# A Nanobody Against a Bacterial DNA Repair Methyltransferase

The target was a bacterial methylated-DNA--[protein]-cysteine S-methyltransferase: MTAFQKLCYDTLKHHVPAGSVTTYGNLAKLMKHPKAYRAVGTAMNKNPNAPEVPCHRVVKSNGELGDYAFGSNLKQKRLQEEGVQVVNNKIVNFKDICL

The starting binder was a nanobody (VHH) of 120 residues: EVQLVESGGGLVKPGGSLRLSCAASGFTISNSVMAWFRQAPGKEREFVSAIFLNGAPLYADSVKGRFTISRDNAKNSLYLQMNSLRAEDTAVYYCAAKDVRGRRGGSFYWGQGTLVTVSS

Predicted starting complex, target first:
């Protein structure tokens, strides 16, 4: 695990609680690496410790769920179990719950 | 060389049980996210179950409560206990491993598969 991956997972775990989401870009900004959104995407795909590191809470900036290594249906299910509404692959009330 | 070899597939009646094994070589499974996928004829390969480095399991809704994933790090092996089998569980089952360390990777390594047929 690289230092960047560890920082990414620690930041996500401590700053994005159940019922909220963030974006790849916002997480990169929280890490103080605002241009590293592609590297954040790679780190989400390589997550070794789900759901403790909640990569399912990282979505696209337009509110779409994006990819998930185990299928988008499971990403939606994990979000729904946390009280996040998803319709047609998009977060309902995205602005209100995006951190 | 990374190899994943599945075994334990076969013919079983509805309601029956079967235990799949996956022997891994060329890497240590405790350093990987290990998973089972399946592919029924004419369908896309679908996720069944995974076990993360921290030991936490993940199950597809269609198998939750009926299937149990486990691993034995000493034997470098992954298992899938399948109970209450149904006709819709008929598929080729694949063992898969994702290396999560280092700067590259993220793709699954795949086994050759073992056929499970659930039929009267």
């Amino acid at each position: 695990m690289t230092a960047f991956q560890k920082l990414c997972y620690d930041t996500l775990k401590h700053h994005v609680p159940a019922g909220s989401v963030t974006t790849y870009g916002n997480l990169a900004k929280l890490m103080k690496h605002p241009k590293a959104y592609r590297a954040v995407g790679t780190a989400m795909n390589k997550n070794p410790n789900a759901p403790e590191v909640p990569c399912h809470r990282v979505v696209k900036s337009n509110g779409e769920l994006g990819d998930y290594a185990f299928g988008s249906n499971l990403k939606q299910k994990r979000l729904q179990e946390e009280g996040v509404q998803v319709v047609n692959n998009k977060i309902v009330n995205f602005k209100d719950i995006c951190l | 060389e990374v190899q994943l070899v599945e075994s334990g597939g076969g013919l079983v009646k509805p309601g029956g049980s079967l235990r799949l094994s996956c022997a891994a070589s060329g890497f240590t499974i405790s350093n990987s996210v290990m998973a089972w996928f399946r592919q029924a004829p004419g369908k896309e390969r679908e996720f069944v179950s995974a076990i993360f480095l921290n030991g936490a399991p993940l199950y597809a809704d269609s198998v939750k409560g009926r299937f149990t994933i486990s691993r034995d790090n000493a034997k470098n092996s992954l298992y899938l206990q399948m109970n209450s089998l149904r006709a819709e569980d008929t598929a080729v089952y694949y063992c898969a491993a994702k290396d999560v360390r280092g700067r590259r990777g993220g793709s699954f390594y795949w086994g050759q598969g073992t056929l499970v047929t659930v039929s009267s």

The site had two main parts. On the target, N45 and K46 ended a helix and led into a loop containing P48 and N49, while F70 lay in another loop, ahead of a helix carrying L74 and K77. The binder's CDR3 hydrogen-bonded to target N45 and K46, and its CDR2 to P48 and N49. Binder F47, A50, F52 and L58 gathered around target F70, and framework D61 formed a salt bridge with target K77.

All structures and binding effects described here came from computation, not experiment. Each mutant was compared with its parent, the best design up to that point. Residues are numbered sequentially along each chain, without an antibody numbering scheme.

## P57T+G105A

P57T+G105A was predicted to impair binding severely. In the parent, P57 in CDR2 had no stable contact, and G105 in CDR3 only grazed target K46. The mutant could not be placed reliably on the target, and such sparse contacts did not explain why.

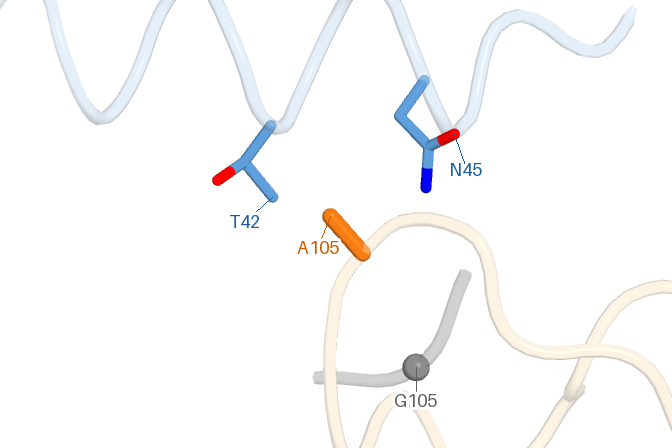
G105A overlaid on the parent's pose near target T42 and N45, with the old residue gray, the new one orange and the target's residues blue. The close-ups each come from a single predicted structure, whose polar contacts are dashed; a bond that most other predictions lack is treated as absent in the text.

## S32Y+P57T+R103P

The S32Y+P57T+R103P mutant was predicted to bind worse. Neither S32 in CDR1 nor P57 in CDR2 had engaged the target steadily, and binder R103 had only brushed target K46. Proline may have restricted the CDR3 backbone, but no dependable model of the complex was available to show this.

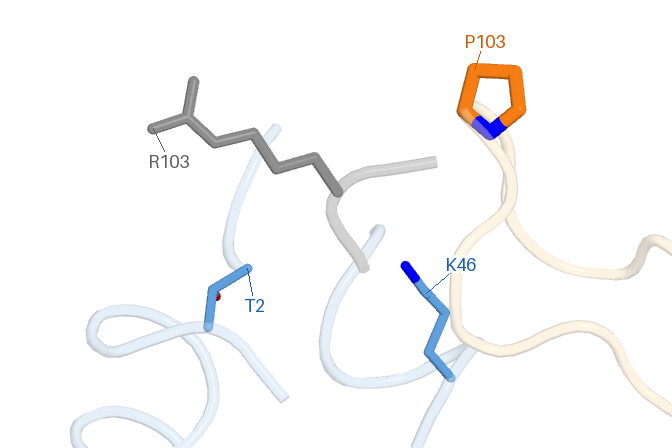
R103P on the parent's pose, with target T2 and K46.

## A50F+L58M+R104S+F108M

A50F+L58M+R104S+F108M was predicted to be strongly deleterious, and left the binding geometry uncertain. Binder A50 and L58 had both lain against target F70, with L58 also reaching L74. In CDR3, R104 had made a backbone hydrogen bond to target K46, and F108 had skimmed target A69 and F70. A phenyl ring in place of alanine's methyl group may have crowded the space that received F70.

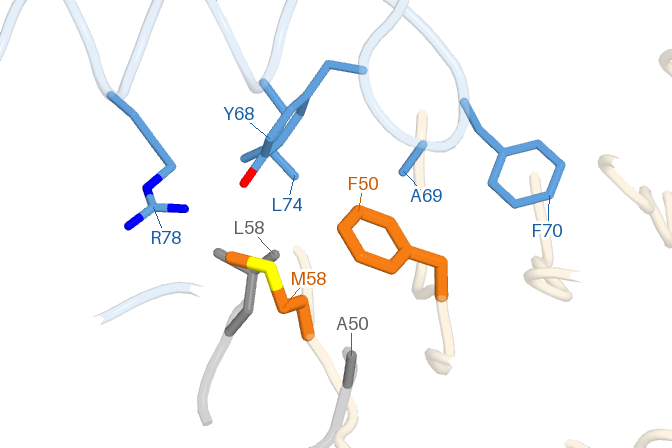
A50F and L58M beside target Y68, A69, F70, L74 and R78.

## F52M+L53N+G106K+F108Y

Much worse binding was predicted for F52M+L53N+G106K+F108Y. Binder F52 had spanned target P48, A50 and F70, while L53 had rested on target P48 and shared a backbone hydrogen bond with it. The two CDR3 positions had been peripheral. No reliable complex emerged, although a polar amide plausibly suited the proline ring less well than leucine did.

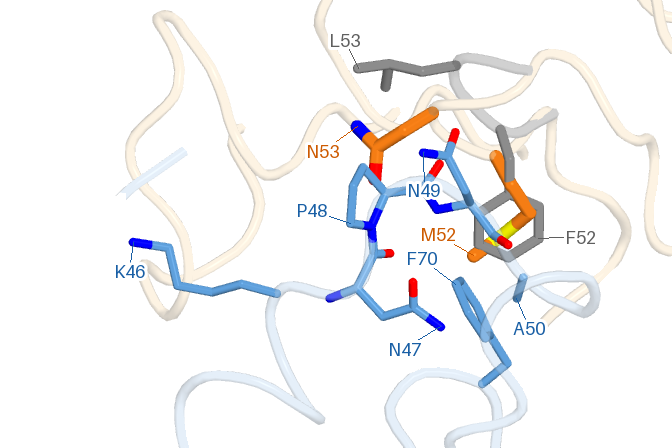
F52M and L53N on the parent's pose, with target K46 through A50 and F70.

## Y59D+D99N+R101W+F108W

Together, Y59D+D99N+R101W+F108W were predicted to impair binding. All four binder residues had made only glancing contacts: Y59 with target L74, D99 with K46, R101 with M1 and K46, and F108 with A69 and F70. The mutant's position was uncertain, and these contacts pointed to no single cause.

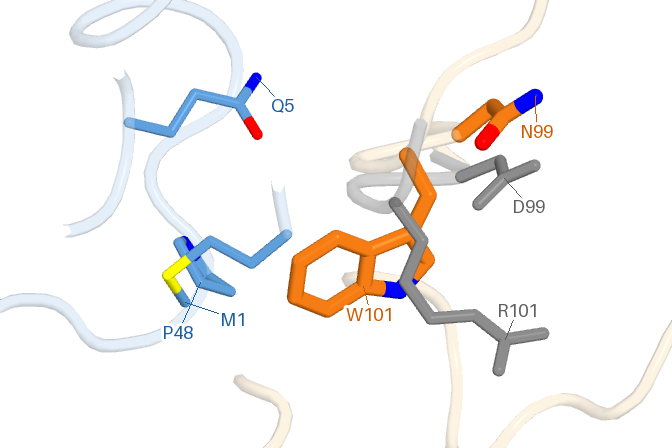
R101W and D99N with target M1, Q5 and P48.

## L53S+G106S

L53S+G106S was predicted to bind far worse. Serine removed most of the CDR2 side chain that had covered target P48, and also replaced a flexible CDR3 glycine near target N45 and K46. Either change might have mattered, and without a trustworthy structure they could not be told apart.

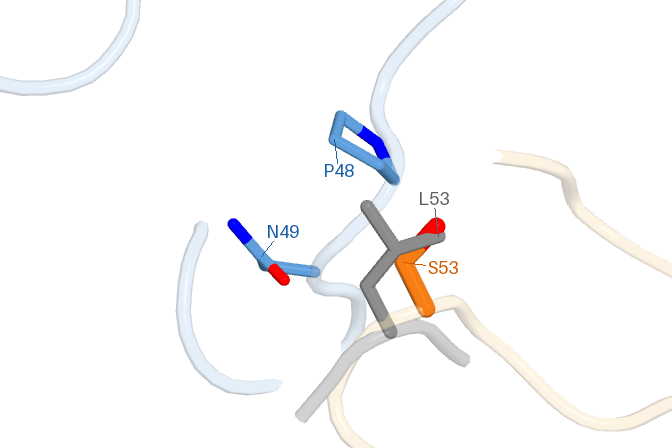
L53S beside target P48 and N49.

## F52M+N54Y

The F52M+N54Y pair was predicted to be about neutral, and was not kept. Binder M52 retained the contacts with target P48, A50 and F70, suggesting that a flexible hydrophobic chain could stand in for the ring here. Y54 exchanged asparagine's backbone hydrogen bond to target N49 for one to P48, and lay against both. Binder V33, D99 and F108 also gained contacts, without a net predicted benefit.

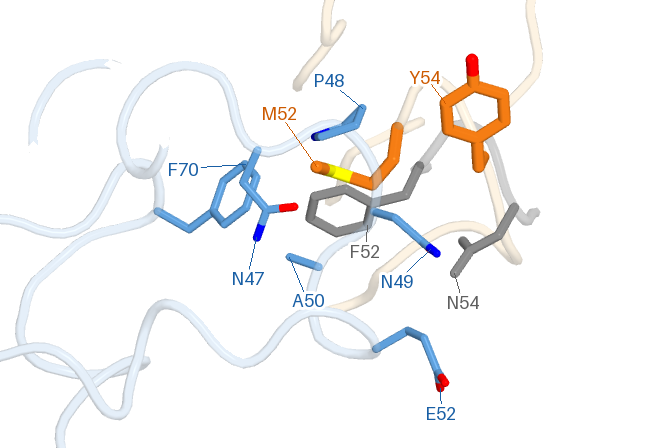
F52M and N54Y with target N47 through A50, E52 and F70.

## L53Y+K98S+V100T

L53Y+K98S+V100T was predicted to impair binding greatly, and gave no well-defined complex. Binder L53 and V100 had both contacted target P48, V100 had also met K46, and K98 had hydrogen-bonded to the side chain and backbone of target N45. Serine was probably too short to preserve those bonds, though the other mutations could have contributed.

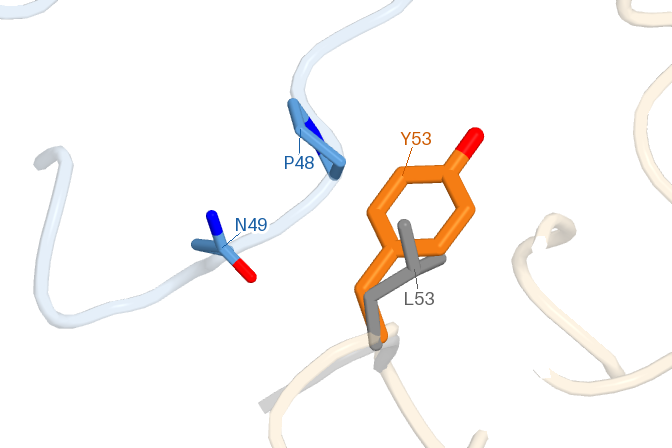
L53Y on the parent's pose, beside target P48 and N49.

## V33L+L53V+R103E

For V33L+L53V+R103E, the predicted effect was strongly deleterious. Binder V33 and L53 had both leaned on target P48, so lengthening one and shortening the other may have spoiled the fit. R103E also reversed a charge at the fringe of the interface, near target K46. The mutant's binding mode remained unresolved.

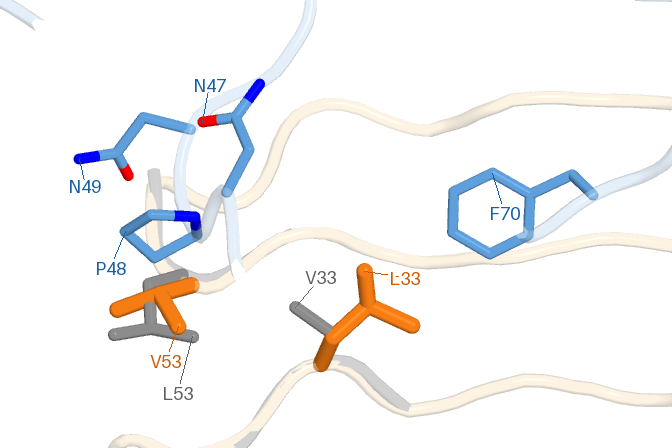
V33L and L53V on the parent's pose, with target N47, P48, N49 and F70.

## Y59W+V100Y

The Y59W+V100Y mutant was predicted to bind much worse. Binder Y59 had scarcely reached target L74, whereas V100 had sat directly against target K46 and P48. Tyrosine may have been too large for valine's place, an inference from the parent because the mutant found no convincing orientation.

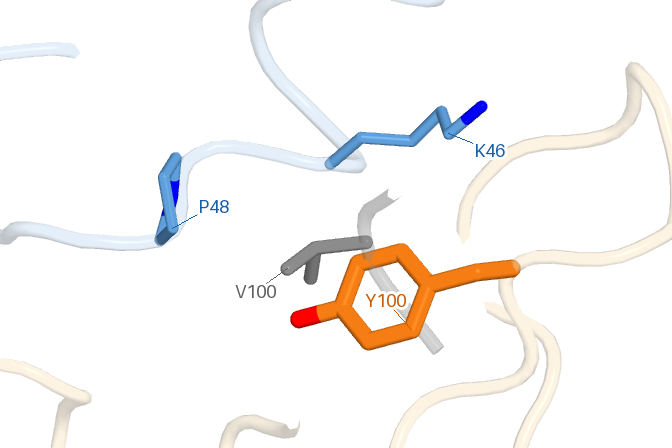
V100Y on the parent's pose, with target K46 and P48.

## I29F+R101Y+R104G+G105A

I29F+R101Y+R104G+G105A was predicted to improve binding, and became the parent. In CDR3, R101 had only grazed target M1 and K46, but Y101 lay against M1 and P48, nonpolar partners well suited to an aromatic ring. G104 kept the backbone hydrogen bond to target K46, which thus needed no arginine side chain, and A105 added one to target N45. F29 in CDR1 made no lasting contact.

The new packing and hydrogen bond were plausible sources of the gain, but no mutation was isolated. G105A had fared badly alongside P57T, so its setting probably mattered.

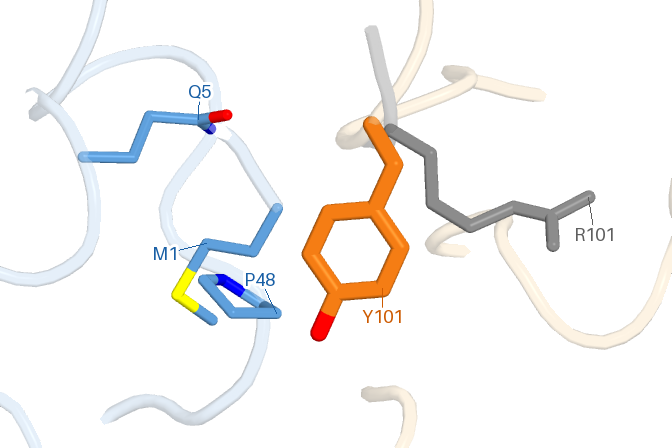
R101Y with target M1, Q5 and P48.

## S32Y+S107D

S32Y+S107D was predicted to be beneficial, and both mutations were carried forward. Neither Y32 in CDR1 nor D107 in CDR3 touched the target steadily, although S107 had brushed target N45. Elsewhere, binder F108 settled against target F70, while D61 lost its packing against target K77. Any benefit seemed indirect, perhaps through loop shape, since the mutated residues' own contacts did not account for it.

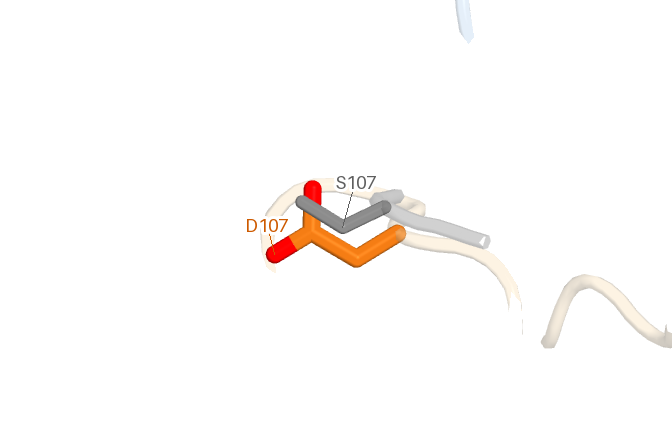
S107D, with no target residue near enough to be drawn.

## F52L+N54S+V100M+A105Q

F52L+N54S+V100M+A105Q was predicted to bind far worse than the new parent. Every altered residue had engaged the target: F52 at P48, A50 and F70, N54 at N49, V100 at Q5, K46 and P48, and A105 at N45. Smaller side chains in CDR2 and larger ones in CDR3 may have disturbed both loops, and no credible complex was obtained.

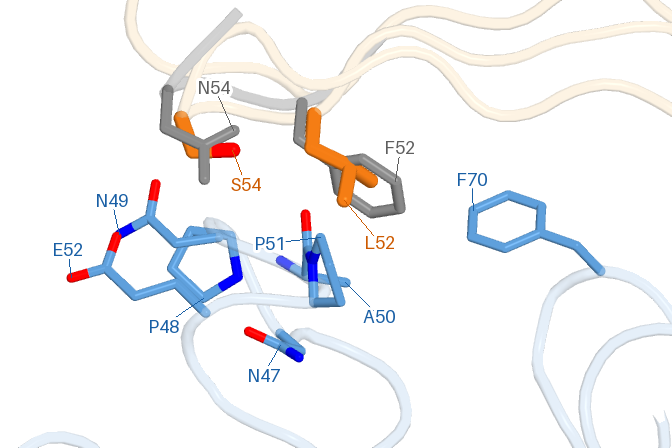
F52L and N54S on the parent's pose, with target N47 through E52 and F70.

## V33P+L53F+Y59K+Y101T

A large loss of binding was predicted for V33P+L53F+Y59K+Y101T, whose placement was unreliable. Threonine removed the binder ring that had covered target M1 and P48, and phenylalanine enlarged another partner of P48. Binder V33 and Y59 had made only marginal contacts. Disrupted packing around target P48 was one possible cause.

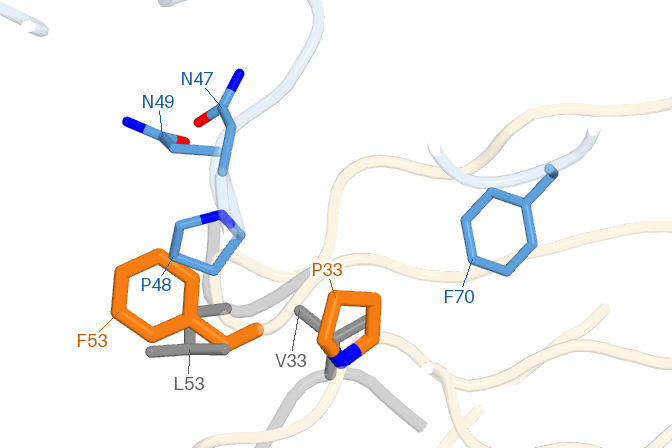
L53F and V33P with target N47, P48, N49 and F70.

## L53P+A56G+R103N

L53P+A56G+R103N was predicted to be highly deleterious. Binder P53, lacking an amide hydrogen, lost the backbone hydrogen bond to target P48 along with most of the packing. G56 gave up alanine's faint contacts with target A50 and P51, and N103 only skimmed target T2 and K46. Binder N54 also lost its hold on target N49, and F108 its packing on F70. New contacts from binder V33 and D61 apparently did not compensate.

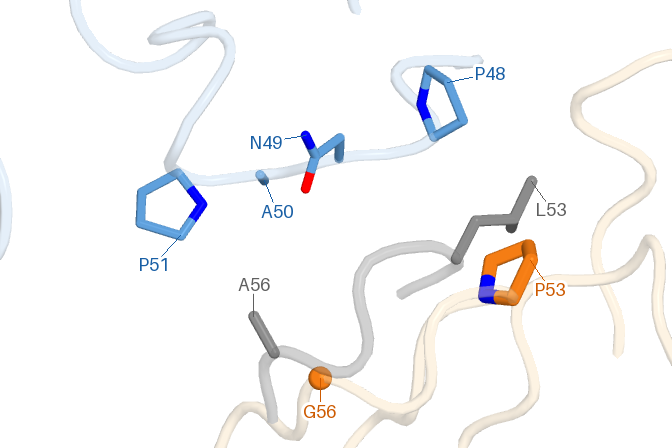
L53P and A56G beside target P48, N49, A50 and P51.

## V33I+K98G

V33I+K98G was predicted to impair binding sharply, and produced no settled pose. Binder V33 had lightly touched target N47, P48 and F70, while glycine could not supply lysine's side-chain hydrogen bonds to target N45. As with K98S, the result suggested a role for the lysine without isolating it.

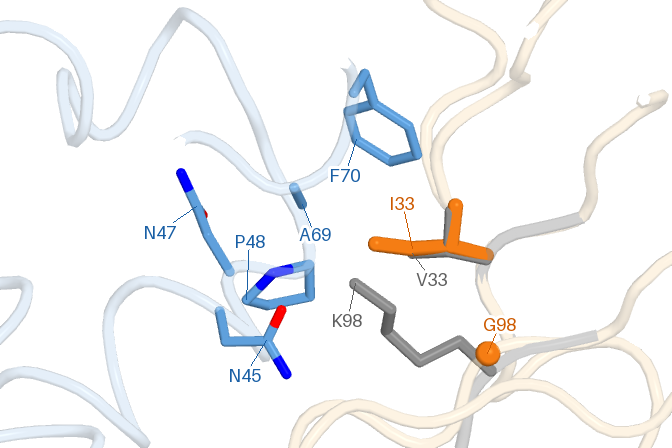
V33I and K98G on the parent's pose, with target N45, N47, P48, A69 and F70.

## L53P+A56G+P57T

L53P+A56G+P57T was predicted to bind better, and replaced the parent. Binder P53 again gave up the backbone hydrogen bond to target P48, and G56 and T57 only brushed target P51. This time, however, binder N54 traded its earlier contacts with target N49 for a new hydrogen bond to that residue. F52 extended to target P51, V33 met target F70, and binder K64 no longer lay close to the like charge of target K77.

This mutant differed from L53P+A56G+R103N only in carrying T57 and retaining R103, and either could explain the contrast. Since P57T had also appeared in two unfavorable mutants, the CDR2 mutations may have worked by reshaping the loop together.

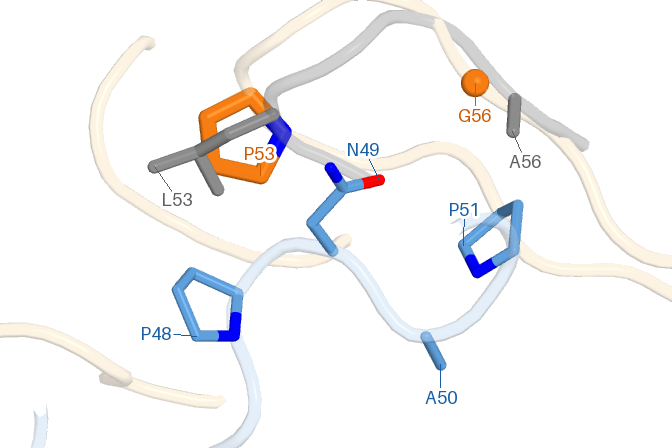
L53P and A56G with target P48 through P51.

## F52Y+P53M+T57D+R103L

The F52Y+P53M+T57D+R103L mutant was predicted to bind much worse. Binder M53 restored the backbone hydrogen bond and packing at target P48, but Y52 and L58 lost target P51, and Y101 lost P48. D57 and L103 merely grazed target R78 and K46, respectively. Binder N54 shifted its hydrogen bond to the backbone of target N49, and F37 reached target F70. The packing lost at the two target prolines may have outweighed the gains.

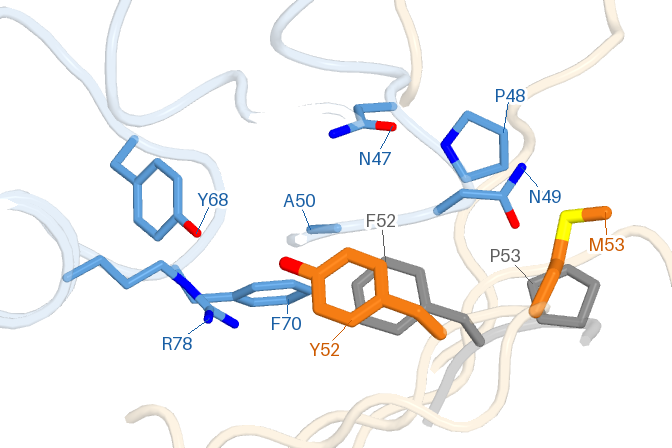
F52Y and P53M with target N47 through A50, Y68, F70 and R78.

## P53A+Y101F+G102I

P53A+Y101F+G102I was predicted to be severely deleterious, with no reliable bound structure. Binder P53 had hardly touched target P48, and Y101F kept the ring that had met target M1 and P48, removing only its hydroxyl. G102 had made a backbone hydrogen bond to target K46, and a branched isoleucine may have disfavored the necessary conformation.

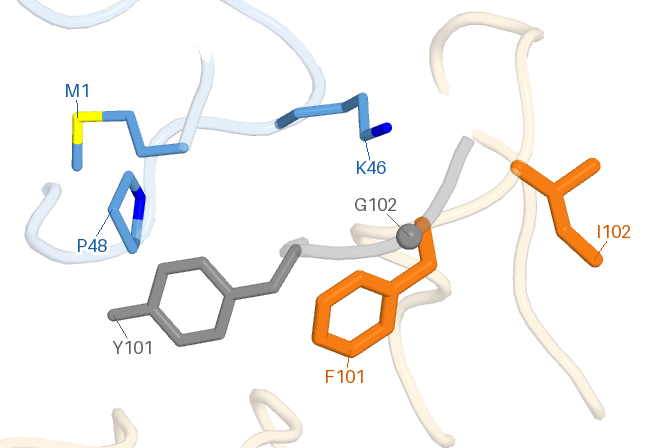
Y101F and G102I on the parent's pose, with target M1, K46 and P48.

## The final design and what the target favored

The best design came from the L53P+A56G+P57T step: EVQLVESGGGLVKPGGSLRLSCAASGFTFSNYVMAWFRQAPGKEREFVSAIFPNGGTLYADSVKGRFTISRDNAKNSLYLQMNSLRAEDTAVYYCAAKDVYGRGAGDFYWGQGTLVTVSS

It carried I29F+S32Y+L53P+A56G+P57T+R101Y+R104G+G105A+S107D and was predicted to bind far better than the starting nanobody, through a confidently modelled interface.

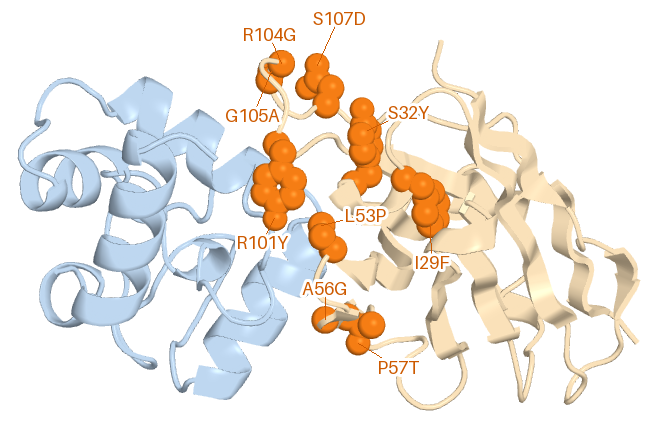
The final complex, with the target pale blue, the binder pale orange and side chains that differ from the start as orange spheres.

The predictions favored a hydrophobic cradle for target F70, built from binder V33, F47, a small A50, F52, L58 and F108. F52 and L58 also reached target P51, while F52, a compact V100 and an aromatic Y101 covered target P48. Methionine was tolerated at binder position 52 alongside N54Y.

Around this core they favored specific polar partners: a long hydrogen-bond donor at binder position 98 for target N45, an amide at 54 for target N49 and an acid at 61 for target K77. Small residues at binder positions 102 and 104 to 106 accompanied backbone hydrogen bonds to target N45 and K46.

The predictions disfavored mutants that enlarged binder A50, V100 or G102, replaced G106 or R103, or removed K98, although each of these changes came with others. They also favored judging CDR2 as a whole, since the best loop gave up a backbone hydrogen bond at position 53 while its neighbors gained contacts.